# Mutations in a minibinder against a Flammeovirga deaminase-reductase domain protein

The target is a bacterial bifunctional deaminase-reductase C-terminal domain-containing protein from Flammeovirga.

Target sequence: MRKIITYIAMSIDGKIADAKGGVQWLDEFTHNDENYGYDEFYKSIDTTIMGNTTYQHIKNMGVDFPYKGKINYVITKNRDKLKEDHIDFISEDVMGTVRSLKNFPSDKDIWLIGGGKINSLLQDNGLIDEMRLFIAPVVLGNGVPLFSPFGKISKFKLISSKQYASGMVEMRYKKLEV

Starting minibinder sequence: DIRERMERFFADFIRIARRQGYSDEQLDRIKEKMSEFIEENPDDDDEDDWLEAAVQIVKEVLN

In silico complex, binder last:
Amino acid sequence: MRKIITYIAMSIDGKIADAKGGVQWLDEFTHNDENYGYDEFYKSIDTTIMGNTTYQHIKNMGVDFPYKGKINYVITKNRDKLKEDHIDFISEDVMGTVRSLKNFPSDKDIWLIGGGKINSLLQDNGLIDEMRLFIAPVVLGNGVPLFSPFGKISKFKLISSKQYASGMVEMRYKKLEV
Amino acid sequence: DIRERMERFFADFIRIARRQGYSDEQLDRIKEKMSEFIEENPDDDDEDDWLEAAVQIVKEVLN
């Protein structure tokens, strides 16, 4: 069965974006010489899942959609009139679609891009199989949390950790089946 | 209606296969086998059976 994997950076205090939704605080940690295993990770997935807010942020960057080589799903509450080649917009039976994606025969995994609301939706339904969390040595205070504060308690097993010269720490967690 | 629910369930797998870039011939074969499953199992209301069939059909056509 394919895995849904969270590959994402966060602050020490668990924020994935600052109060304005920005990620510029990551710029000093994402130097040209270190890509944090991104190339291998990106090759290992064939599918992305993201929330509409995250999609809109990407769209507003004024550049081509960066994941055109992948199968992209955008979860939205409304049936938008947006038509984009290479993107499926999902508004009804989200959990049924995600289960079909996980069970579809493929050698590659699924990347949960974010943001916080979609992270919580999938986590509360036990659908995040692994987490690759990159903890930056920054406290943001007010910002967008990795998970909604009203989620269910769930447990993960630490698989590995890696310290980077930049001060970033990668933590890899696997979902516990209890 | 069991048949209608099965058709909706299988439609997700067909949509995913199309996005994976499988040929029209492969998609037609998947659809044919799924239709056969529906005709042969009209009273099967167990979604676990539908899932197993969908996964097996896709594996058989794509190998």

All structures here are computer models, and every effect on binding is predicted from them rather than measured.

## F13I

The predicted outcome of F13I for engagement of the target is a large loss. In the starting design, F13 of the binder's first helix rests against target S100 and F104. With isoleucine there, no reliable bound arrangement emerges. The shorter, branched side chain probably cannot replace the broad face of the ring. The starting design remains the incumbent, the best so far and the basis for the next variant.

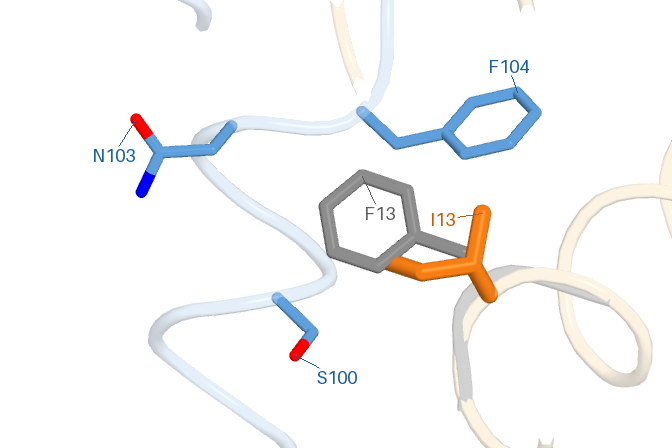
F13I laid onto the earlier design's pose near target S100, N103 and F104, with the old side chain gray, the new one orange and target residues blue. Dashes in these pictures mark polar contacts in a single prediction; some don't hold up in repeat predictions, and the text doesn't count them.

## I16L

The computed effect of I16L on binding is strongly unfavorable. Binder I16, a turn along from F13, nestles against target S100, L101 and F104, whereas the leucine variant cannot be placed on the target with confidence. The two residues are equal in size but branch at different carbons, which suggests that this site selects for shape as well as hydrophobicity. I16 stays.

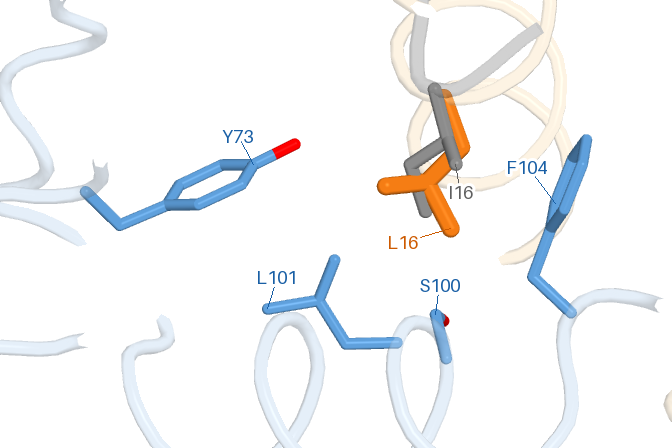
I16L beside target Y73, S100, L101 and F104.

## D12T

All told, the D12T variant is predicted to bind the target more strongly. Binder D12, in the first helix, only grazes target G96, T97 and S100, while threonine settles against T97. A plausible reading is that a small, neutral side chain with a methyl group suits this helical surface better than a carboxylate with no charged partner. This variant becomes the incumbent.

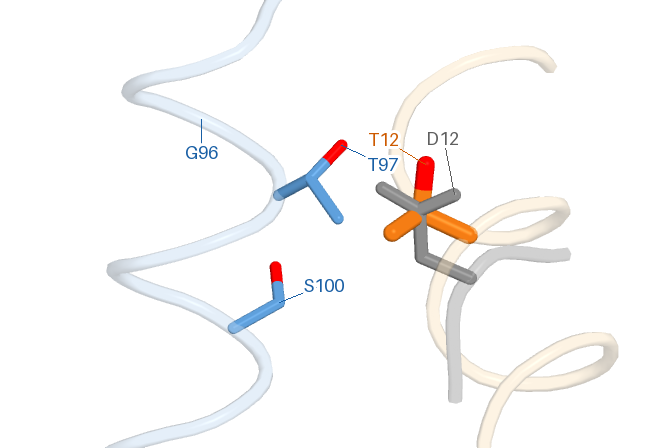
D12T beside target G96, T97 and S100.

## R15P and V55A

For engagement of the target, the predicted outcome of R15P with V55A is a loss. Binder R15 forms a salt bridge with target D88 and a hydrogen bond to the backbone of F89; proline makes no lasting contact. In the third helix, V55 lies against target N103, while alanine meets P105 instead.

Binder L51 gains contact with target S100, but F13 loses it, and binder R19 and Q20 no longer lean on target D88 and I71, respectively. Proline may distort the first helix, although its effect cannot be separated from that of the smaller residue at 55. Neither mutation is kept.

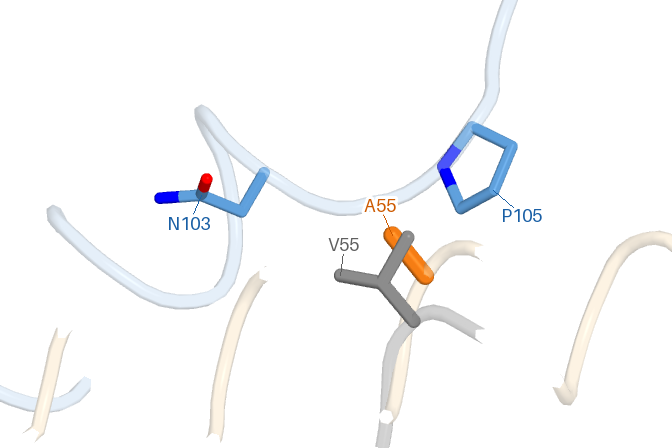
V55A beside target N103 and P105.

## F13D and R15Q

Together, F13D and R15Q have a strongly unfavorable computed effect on binding. Aspartate at 13 hydrogen-bonds to target S100 but gives up the ring's packing with S100 and F104. Glutamine at 15 keeps neither of arginine's links to target D88 and F89. A new hydrogen bond from binder Q20 to target D46 does not compensate. Losing the ring is a likely contributor, given F13I, but either mutation could carry part of the cost. The incumbent stands.

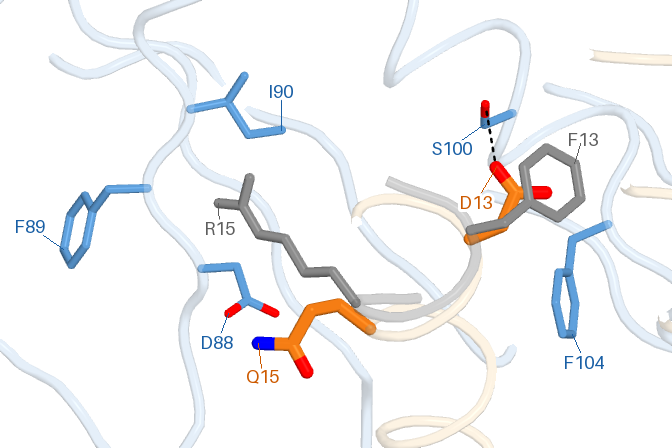
F13D and R15Q with target D88, F89, I90, S100 and F104.

## A17V

The A17V variant is predicted to bind the target far more weakly. Binder A17 sits in the first helix, directly against target F104, and valine leaves the model without a dependable complex. Alanine probably fits because it is small: two more methyl groups could crowd the target's ring, and valine is also less suited to a helix. A17 is retained.

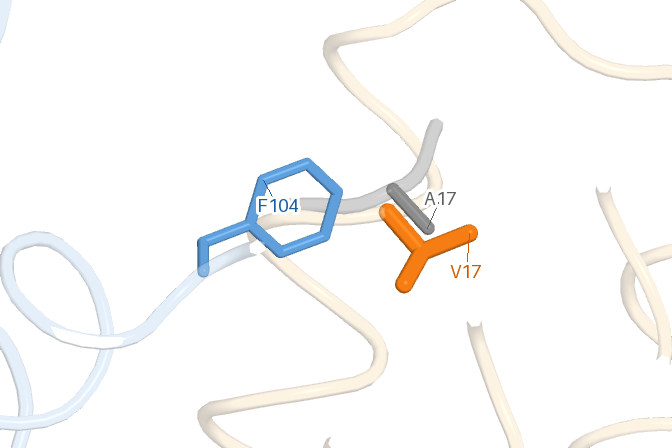
A17V beside target F104.

## F9Q and D48V

The modelled outcome of F9Q with D48V is a loss of engagement. Binder F9, in the first helix, merely brushes target S100, and glutamine forms a hydrogen bond there. Meanwhile D48, in the third helix, has a salt bridge to target R99 that valine cannot replace. The lost charge pair may outweigh the new bond, or removing F9 may weaken the binder's own packing. The variant does not distinguish these explanations and is set aside.

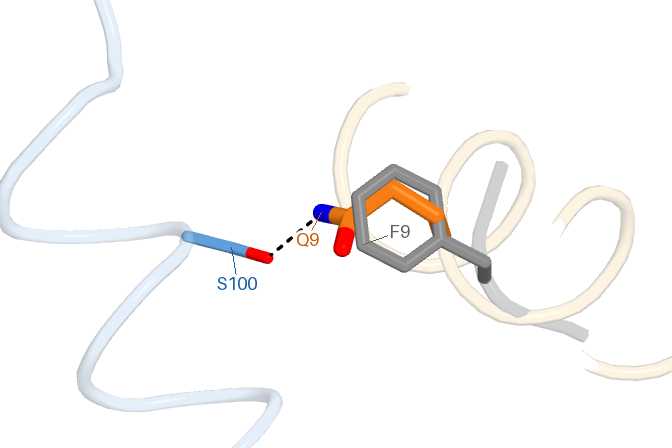
F9Q beside target S100.

## R15Y and R19Q

The predicted effect of R15Y with R19Q on binding is strongly unfavorable. Both arginines project from the binder's first helix and pair with target D88. R15 also bonds to the target backbone at F89, while R19 lies along I71 and D88 and bonds to the backbone at D85 and I87. The variant has no convincing docked position. Removing both positive charges probably undoes this polar network, though the share of each mutation is unknown. Both arginines stay.

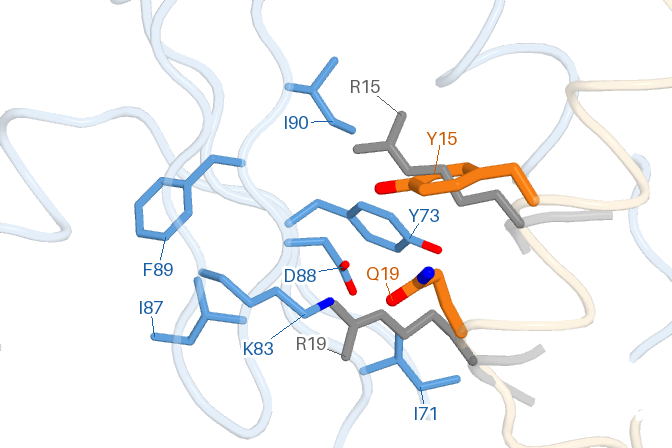
R15Y and R19Q with target I71, Y73, K83, I87, D88, F89 and I90.

## T12H

On balance, the T12H variant is predicted to bind the target more weakly. Binder T12 rests on target T97. Histidine keeps that contact, extends to G96 and D93, and hydrogen-bonds to D93. These additions do not explain the decline, and they show that a residue can touch more of the target without improving the design. Threonine is retained.

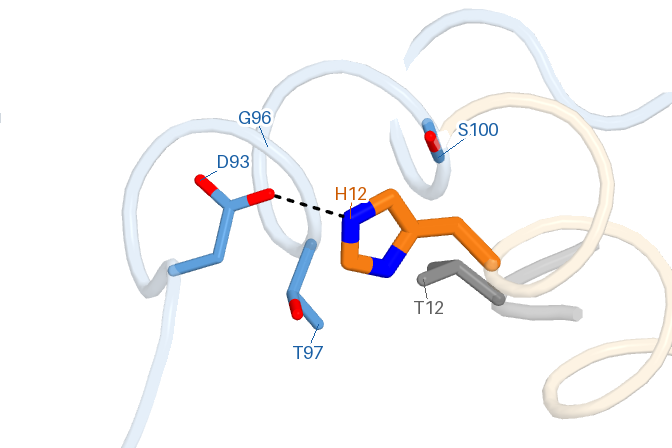
T12H beside target D93, G96, T97 and S100.

## A17F and K59F

The computed outcome of A17F with K59F for engagement of the target is a large loss. In the incumbent, A17 meets target F104 and K59, in the third helix, meets target P105. With both replaced, the model finds no trustworthy way to seat the binder. Crowding at 17 would agree with A17V, but K59F is not tested alone and may contribute. Neither is carried forward.

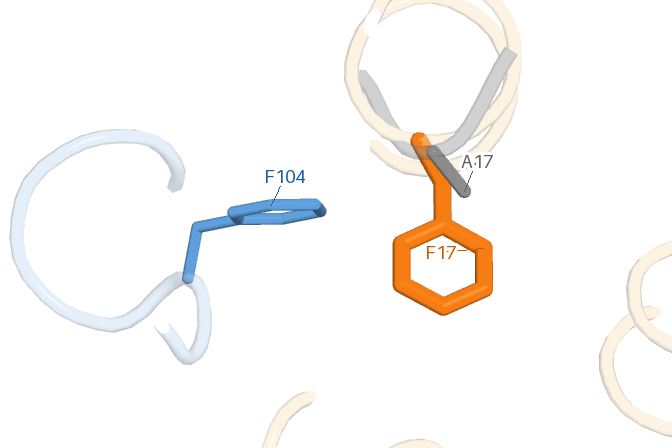
A17F beside target F104.

## E47Q

The predicted effect of E47Q on binding is essentially null. Binder E47, in the third helix, has only a glancing contact with target R99, and glutamine has no persistent one. This charge appears dispensable, perhaps because neighboring D48 supplies the salt bridge. The incumbent keeps E47.

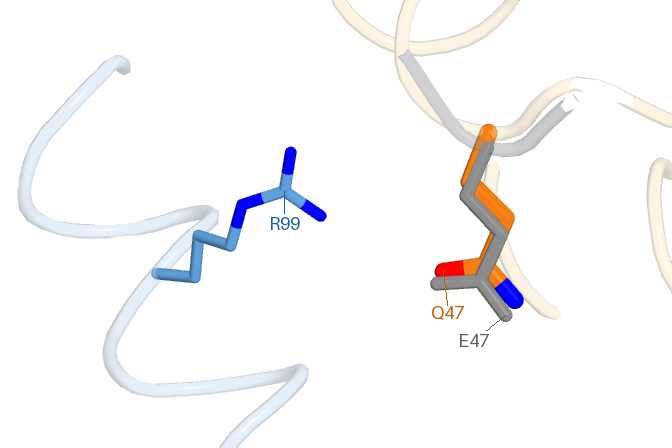
E47Q beside target R99.

## K59R

Overall, the K59R variant is predicted to bind the target about as well as the incumbent. Lysine and arginine both lie against target P105. Proline offers a nonpolar ring and no charge, so the hydrocarbon stem common to both binder residues probably does the work. K59 stays.

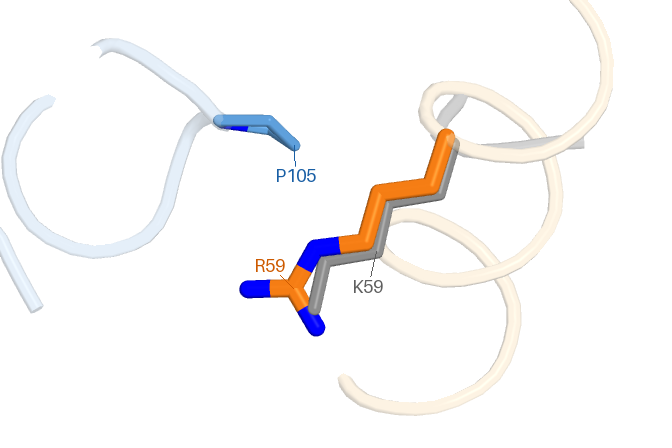
K59R beside target P105.

## I16V

The predicted outcome of I16V for engagement of the target is a large loss. Valine still touches target S100, L101 and F104. Elsewhere, binder T12 gains contact with target G96 and a hydrogen bond to D93, while binder R19 and Q20 lose their hold on target I71. Removing one carbon may loosen the fit and let the first helix shift. Taken with I16L, this suggests that both the length and the branching of isoleucine matter. The incumbent is unchanged.

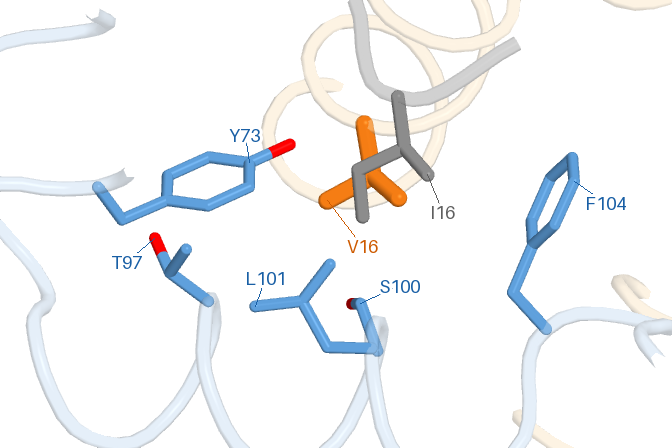
I16V beside target Y73, T97, S100, L101 and F104.

## Q20H and E39D

The computed effect of Q20H with E39D on binding is favorable. At the end of the binder's first helix, histidine touches target I71 and F104, as glutamine did, and its flat ring may fit them better. Position 39, in the second helix, has no sustained target contact with either residue. Neither mutation is isolated, so the gain belongs to the pair. It comes despite the loss of the salt bridge between binder R15 and target D88, so that link appears nonessential. This variant becomes the incumbent.

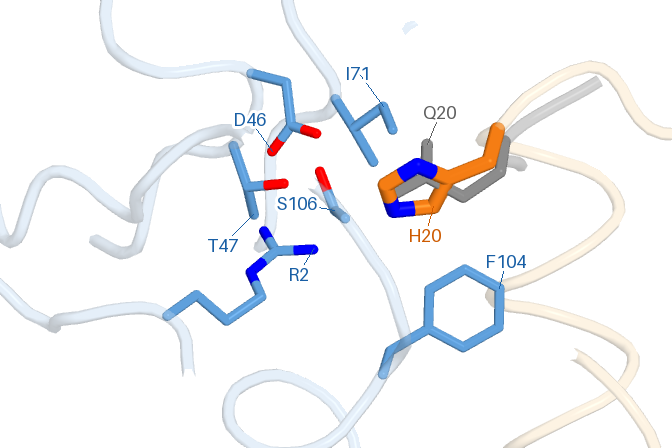
Q20H with target R2, D46, T47, I71, F104 and S106.

## F13Y

All told, the F13Y variant is predicted to bind the target far more weakly. Tyrosine preserves the contacts with target S100 and F104 and adds hydrogen bonds to the backbone of N103 and F104. The contacts alone do not account for the result. One possibility is that accommodating a hydroxyl in this close-fitting site costs more than its bonds return. F13 is retained.

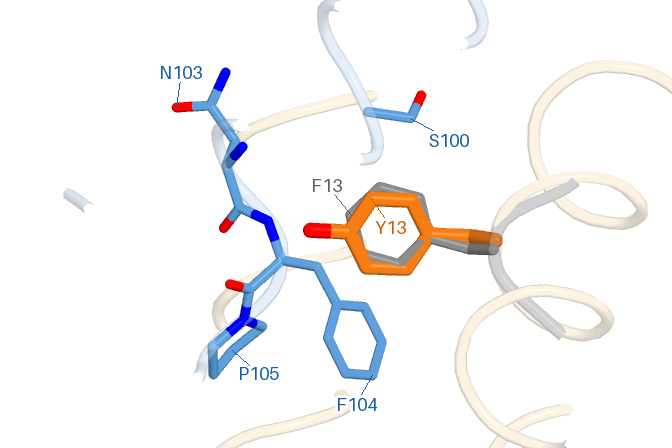
F13Y beside target S100, N103, F104 and P105.

## L62Q

The predicted outcome of L62Q for engagement of the target is an improvement. Position 62 lies near the end of the binder's third helix, and neither leucine nor glutamine stays in touch with the target. Any benefit is presumably indirect, since the contacts offer no explanation. This variant becomes the incumbent.

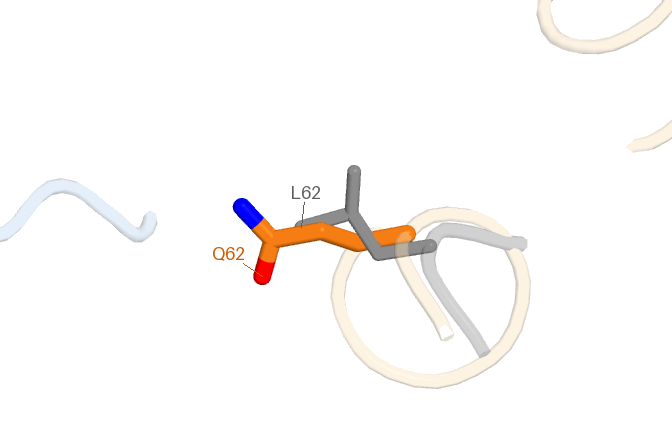
L62Q, with no target residue close enough to be drawn.

## The resulting design

The best design carries D12T, Q20H, E39D and L62Q. It is predicted to bind far better than the starting design, and its interface is modelled with confidence.

Final sequence: DIRERMERFFATFIRIARRHGYSDEQLDRIKEKMSEFIDENPDDDDEDDWLEAAVQIVKEVQN

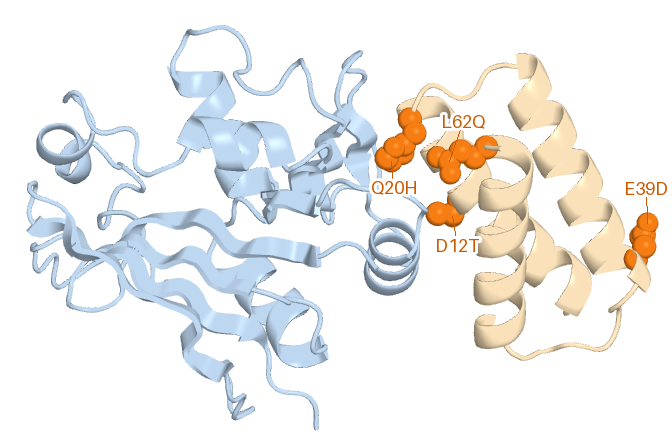
The whole final complex, with the target pale blue, the binder pale orange and the side chains that differ from the start as orange spheres.

## What the target asks of a binder

The predictions favor a close, largely nonpolar fit around target F104, supplied by binder F13, I16, A17, H20, Y22 and V58. The most exacting positions tested are in the first helix: phenylalanine at 13, isoleucine at 16 and a residue as small as alanine at 17. Threonine is preferred to aspartate or histidine at 12, against target T97. Histidine at 20, which also meets target I71, is supported only in combination with D39.

Around this center, the favored design pairs binder R19 with target D88 and binder D48 with target R99, although neither salt bridge is tested in isolation. Binder L51 and V55 cover target N103, and either lysine or arginine serves at 59 against target P105. Away from the interface, glutamine is favored over leucine at 62.

The predictions argue against bulk at 17, even conservative replacements at 13 or 16, and removing both arginines at 15 and 19. They also discourage trading a good fit for extra hydrogen bonds, which accompany poorer outcomes at both 12 and 13.